A binder for this HNH domain-containing protein from Methylomonas has to fit a surface crowded with arginine, lysine and histidine, with a few aliphatic side chains among them. Each arginine or lysine offers both a charged tip and a greasy stem, so the problem is where to pair charges and where to pack.

Target sequence: MARARKSLVKPRLIAFNRQAGRCFYCEQPMWMNNLDEFASSHRLKPSQAMHLKCTGEHLQAHSEGGKADRTNIVAVCAYCNRLRHQRKEPPTPEDYKALVNRRLSQGKWYGLRL

The starting design, a helical minibinder of 83 residues: MPTERERFYREFVEALDDGDYDGQYYVLREARREGLRGSQRRLIRALYRELRRKRRAGELDDASYRFAMRMLDREARRVRRRA

This is the structural model for those sequences.
Amino acid sequence: MARARKSLVKPRLIAFNRQAGRCFYCEQPMWMNNLDEFASSHRLKPSQAMHLKCTGEHLQAHSEGGKADRTNIVAVCAYCNRLRHQRKEPPTPEDYKALVNRRLSQGKWYGLRL
Amino acid sequence: MPTERERFYREFVEALDDGDYDGQYYVLREARREGLRGSQRRLIRALYRELRRKRRAGELDDASYRFAMRMLDREARRVRRRA
Repeated sequence: MARARKSLVKPRLIAFNRQAGRCFYCEQPMWMNNLDEFASSHRLKPSQAMHLKCTGEHLQAHSEGGKADRTNIVAVCAYCNRLRHQRKEPPTPEDYKALVNRRLSQGKWYGLRL
Repeated sequence: MPTERERFYREFVEALDDGDYDGQYYVLREARREGLRGSQRRLIRALYRELRRKRRAGELDDASYRFAMRMLDREARRVRRRA
């Protein structure tokens, strides 16, 4: 039986605040509603800043029973979220975080370090 | 059924607005599983229209738009495959 999807708005906000506004994976700052201000303060083009838009990520996938609550939702920038889900078999969040941090230390993640 | 199609449409759009890629994927998969053949084509068509509208209105960035379009394109091919 199909389980209805629930909104991530509230748990994402809770996670965003818990994470001090930084991405769960790459730990770079994110924005929620203030694109122009965020872009200006970081000297980014709007197109670059869109990669750092705050999104929500299920630690356990919805299809596997994961709930849309504060124990299962983390705040993730759009770039990290999108690239994880472009993979044929997305790695676990834990493995992906390690991969992202490794790529960042090599200067190979998105090419944008704030 | 129209109600089911409307539900899946709404859930996908909400997932899109939330930046919930897992949810977007889930909605399309569940619509396919529930056997809404003719309705599924209408759902996909309606979602294409909404994605284009959001893109034109500046409500959806180019990268997110392209990702969702690729997802819909893949789903549309599945509906047509083995026809």

The structures here are predictions, and every binding outcome is inferred from them rather than measured. Residues belong to the binder unless marked as the target's. Each variant is made from the current lead, initially the starting design, and compared with it.

The first variant combines T3→S, D22→Y and G38→S. D22, in helix 2, lies against target A61 and hydrogen-bonds to the backbone of target H62, while T3 and G38 make no lasting contact. In this variant, predicted recognition of the target is poorer than in the current lead. No reliable binding arrangement emerges. Losing the aspartate is a plausible cause, but the three effects cannot be separated.

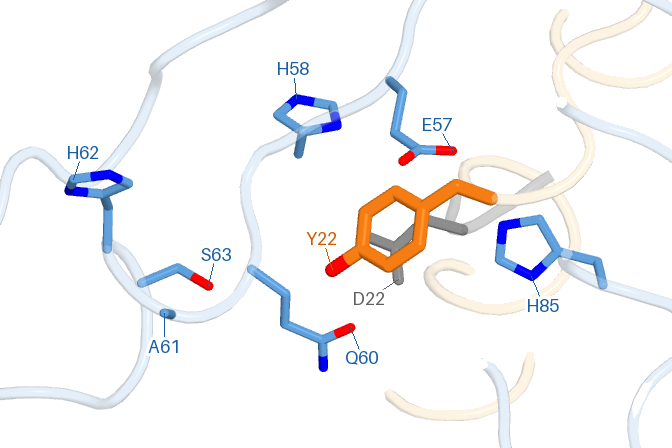
D22→Y near target H58, A61, H62 and S63, with the old side chain gray, the new one orange and target residues blue. Throughout, dashed lines are the polar contacts of just the one model drawn; the text follows the consensus of the predictions, so the two can differ.

D18→K reverses a charge in helix 1. The aspartate forms salt bridges with target R5 and R12, hydrogen-bonds to target S7 and the L8 backbone, and packs against that leucine. Predicted binding goes down. The complex becomes uncertain, probably because the nearby arginines repel a lysine.

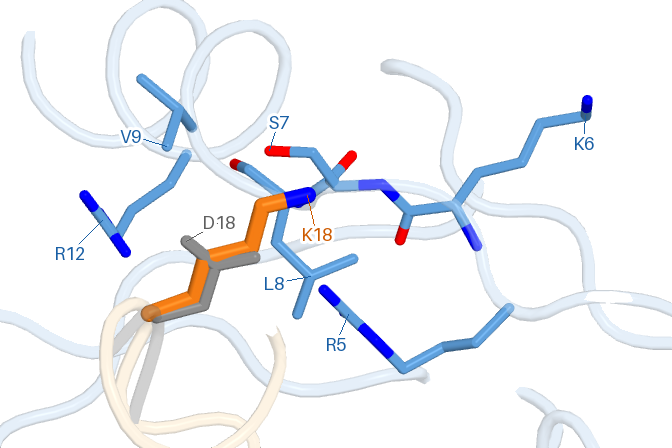
D18→K, laid onto the earlier design's pose, with target R5, S7, L8 and R12.

D18→T puts a small, neutral, branched side chain in place of the same salt-bridging aspartate. Modelled affinity after this replacement stands above that of the current lead, and T18 is kept. The threonine rests against target L8, V9 and R12, and its backbone hydrogen-bonds with that of target G56. E14 gains a hydrogen bond to target S7, the D17 backbone gains one to target K53, and Y26 reaches target R5. Together, these contacts seem to outweigh the lost salt bridges.

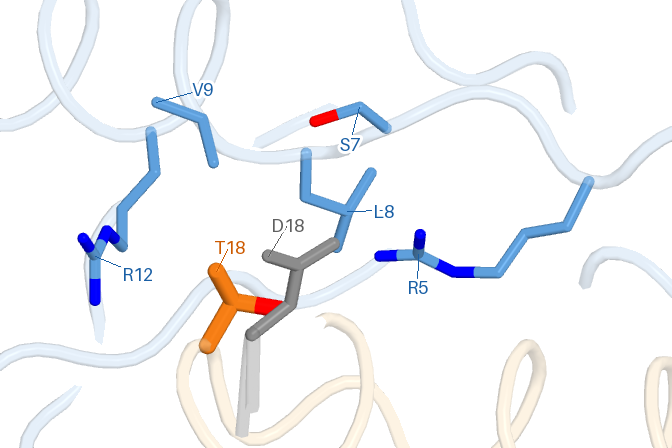
D18→T among target R5, S7, L8, V9 and R12.

D20→Y alters the loop after helix 1, where the aspartate pairs with target R5 and touches target L8. In the D20→Y variant, computed recognition is poorer than in the current lead. The binder has no well-defined placement, which suggests that a bulky neutral ring cannot stand in for this salt bridge.

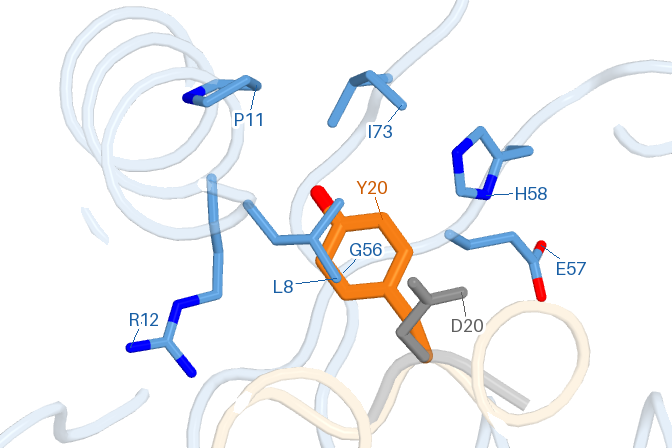
D20→Y with target L8, P11, R12, G56 and H58.

G35→M adds a side chain to a loop residue that has no regular partner on the target. Predicted binding goes up, and M35 is carried forward. The methionine also stays off the target, so contacts do not explain the gain. A less flexible loop is one possibility.

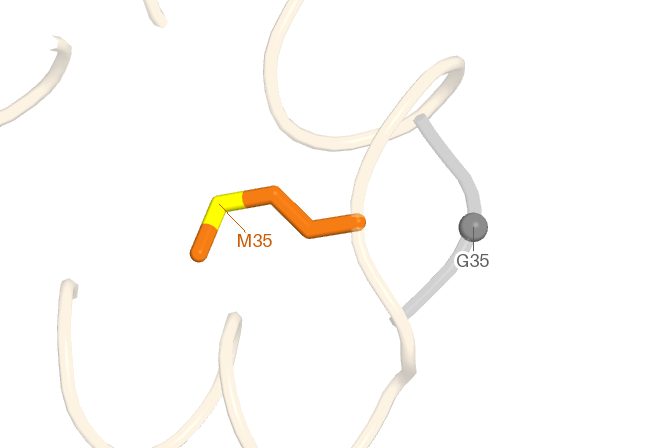
G35→M, with the old binder laid onto the new pose and no target residue close enough to draw.

Y26→D replaces a helix 2 tyrosine that hydrogen-bonds to the backbone of target R3 and lies against target R3, R5 and H62. Expected affinity stands far below that of the current lead. No dependable complex is obtained. Although an acid might seem suited to these arginines, aspartate probably lacks the reach and broad packing face of the ring.

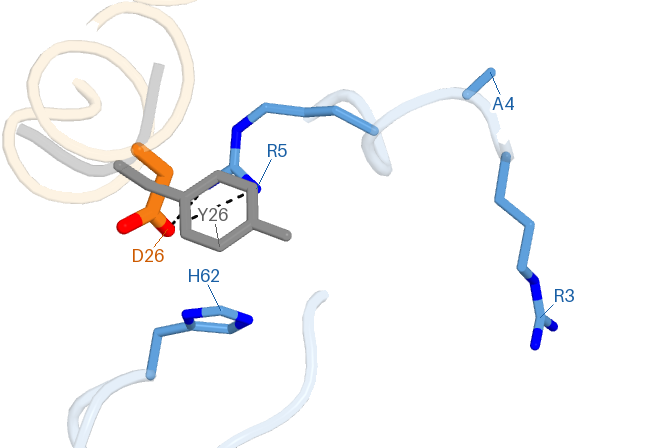
Y26→D beside target R3, A4, R5 and H62.

Y21→S shortens another helix 2 tyrosine, this one packed against target N81, R82 and H85. In this variant, predicted recognition is far poorer than in the current lead. The binder cannot be placed with confidence. Serine keeps a hydroxyl, so the likely loss is the aromatic surface that covers this target helix.

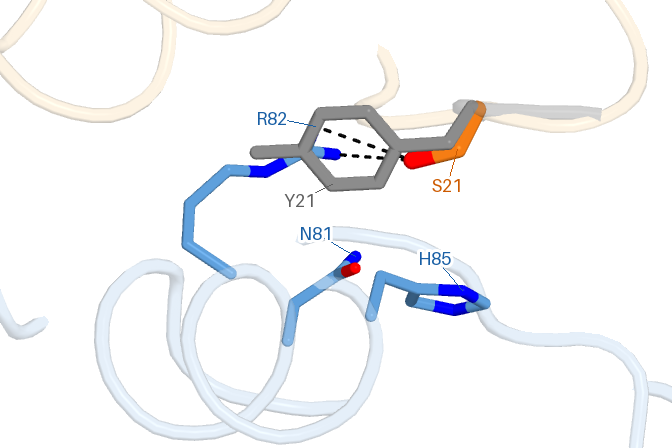
Y21→S facing target N81, R82 and H85.

A63→Q enlarges a helix 4 residue that sits against target R82. Computed binding goes down sharply. The docking is unresolved, but a reasonable reading is that alanine allows a close approach which the longer, polar glutamine obstructs.

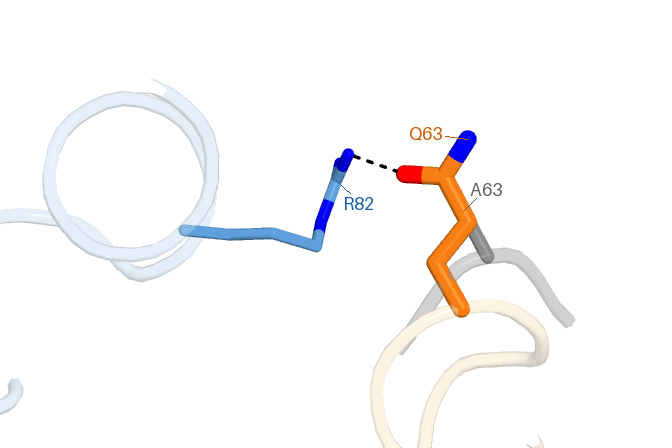
A63→Q next to target R82.

S64→T adds a methyl group to the neighbouring serine, which only grazes target R82. Predicted affinity stands above that of the current lead, so T64 stays. Its contact with the arginine is just as marginal, leaving the improvement without a clear explanation at the interface.

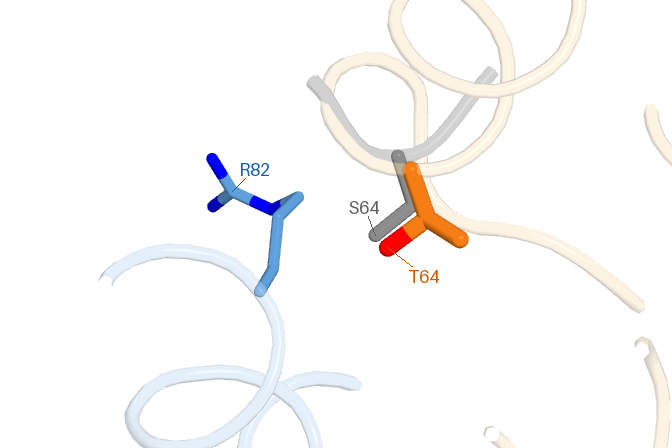
S64→T with target R82.

Y25→R changes a helix 2 residue that has no persistent contact with the target. In the Y25→R variant, modelled recognition is poorer than in the current lead. The arginine merely brushes target H85. Added positive charge near a basic surface may be the cost, or the tyrosine may support the binder's own fold.

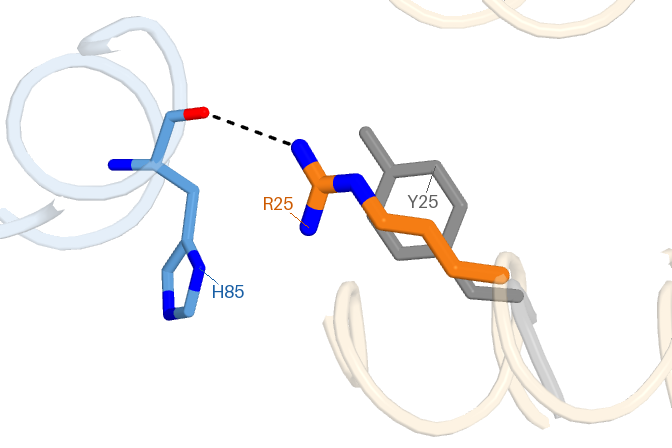
Y25→R near target H85.

L16→V trims a helix 1 leucine that does not itself engage the target. Predicted binding goes down by a large margin. The valine makes no contact either, but Y26 loses its hydrogen bond to the target R3 backbone and its packing with target R3 and A4, while V27 comes against target R5. The leucine may therefore help set the helix packing that positions Y26.

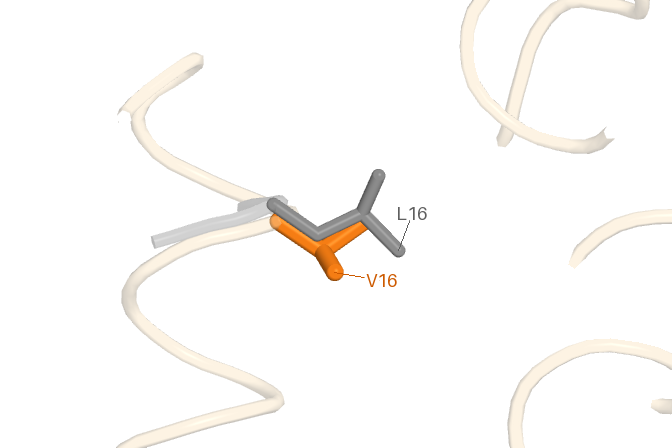
L16→V, with no target residue within drawing range.

D22→Y, Y26→R and A76→G come together. In the current lead, D22 touches target A61 and bonds to the target H62 backbone, while Y26 bonds to the backbone of target R3 and A4 and packs along target R3 to R5 and H62. A76 is off the interface. Computed affinity stands far below that of the current lead. No credible binding geometry results. An arginine among arginines, extra bulk at 22 and a helix-loosening glycine could each contribute.

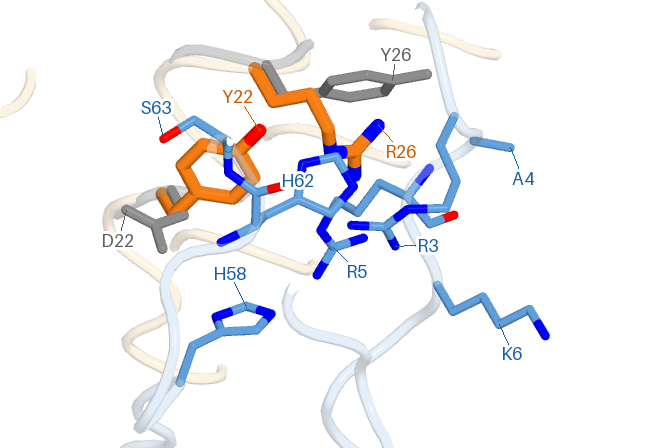
Y26→R and D22→Y, laid onto the earlier design's pose, with target R3, A4, R5, H58 and H62.

M71→I exchanges hydrophobic side chains at a helix 4 position with no stable target contact. In this variant, predicted recognition is far poorer than in the current lead. Isoleucine does not engage the target either, and the contacts offer no explanation. Its branched shape may fit poorly within the binder.

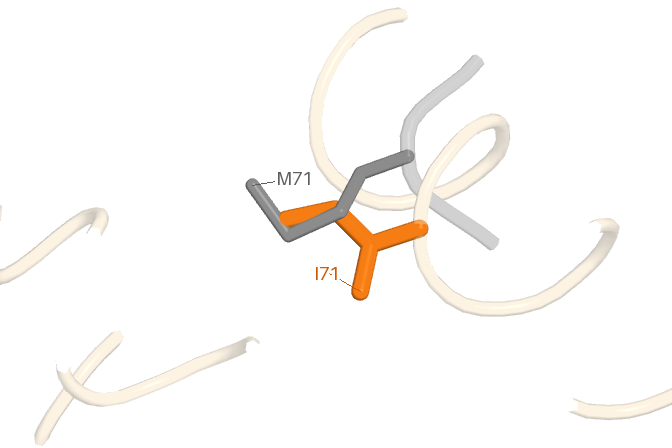
M71→I, with no target residue near enough to show.

Another variant joins G19→S, Y26→V and R33→K. The G19 backbone hydrogen-bonds to target N81, Y26 holds target R3 to R5 and H62, and R33 has no consistent partner. Expected binding goes down steeply. The prediction does not settle on a complex. Removing the ring at 26 fits the earlier loss with aspartate, though the loop may also need glycine's conformational freedom.

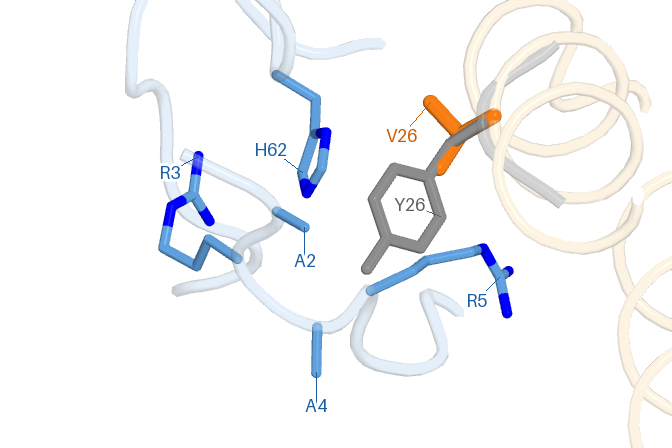
Y26→V, laid onto the earlier design's pose, with target A2, R3, A4, R5 and H62.

Q24→M in helix 2 arrives with A68→I and V79→I in helix 4. None of the old residues keeps in contact with the target. Modelled affinity stands above that of the current lead, and all three are adopted. The new side chains also stay off the interface, yet T64 now hydrogen-bonds to target R82 and F67 packs against that arginine. Added hydrophobic bulk may seat helix 4 better, although no single replacement can be credited.

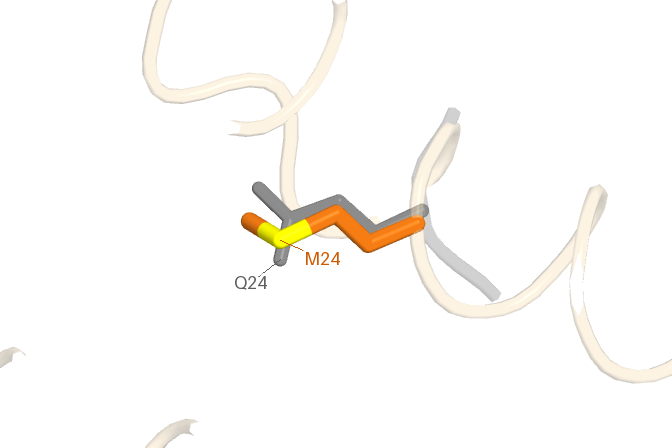
Q24→M, with no target residue close enough to appear.

T18→D restores the original aspartate where threonine packs against target L8, V9 and R12. In the T18→D variant, predicted recognition is poorer than in the current lead. The salt bridges to target R5 and R12 return, and the backbone bond with target G56 persists. However, position 18 no longer touches target V9, E14 loses its links to target R5 and S7, and D17 loses its bond to target K53. The aspartate may compete with E14 for the same arginine while offering less nonpolar surface.

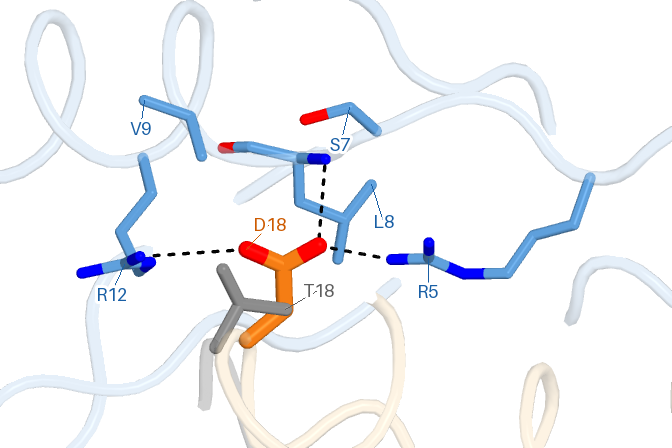
T18→D among target R5, S7, L8, V9 and R12.

Y48→K replaces a helix 3 tyrosine that lies outside the interface. Predicted binding stays about level, and the current lead keeps Y48. The lysine finds no target partner, and a new hydrogen bond from D22 to target H58 brings no evident benefit. Distance from the basic site probably makes the charge tolerable.

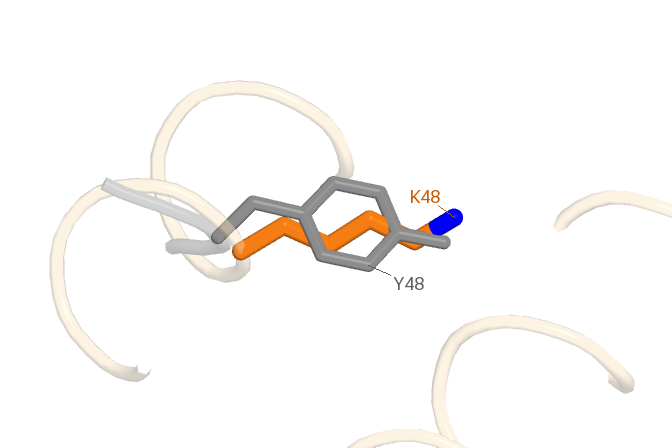
Y48→K, with no target residue in drawing range.

The best design overall carries D18→T, Q24→M, G35→M, S64→T, A68→I and V79→I. It is predicted to bind far better than the starting design, and its interface is modelled with confidence.

Final sequence: MPTERERFYREFVEALDTGDYDGMYYVLREARREMLRGSQRRLIRALYRELRRKRRAGELDDATYRFIMRMLDREARRIRRRA

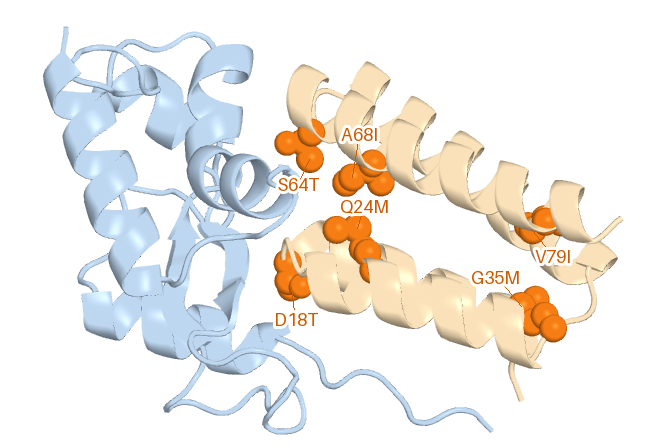
The whole final complex, with the target pale blue, the binder pale orange and side chains that differ from the start as orange spheres.

The predictions favor a binder that meets this basic surface with selectively placed acids and ample packing. E11, E14 and D20 pair with target R5, whereas position 18 does better with a small neutral threonine against target L8, V9 and R12 than with either aspartate or lysine. The backbone of residues 17 to 19 bonds to target K53, G56 and N81. Tyrosines are favored at 26, along target R3 to R5, and at 21, against target N81, R82 and H85, with D22 beside target H62. Helix 4 meets target R82 with a small A63, a hydrogen-bonding T64 and an aromatic F67.

The same predictions argue against shrinking either interface tyrosine, placing a bulky side chain at 20 or 63 (and possibly 22), or adding positive charge at 18 or 25. Away from the target, they favor keeping L16 and M71, where even conservative replacements are costly, along with M35 and the combination of M24, I68 and I79.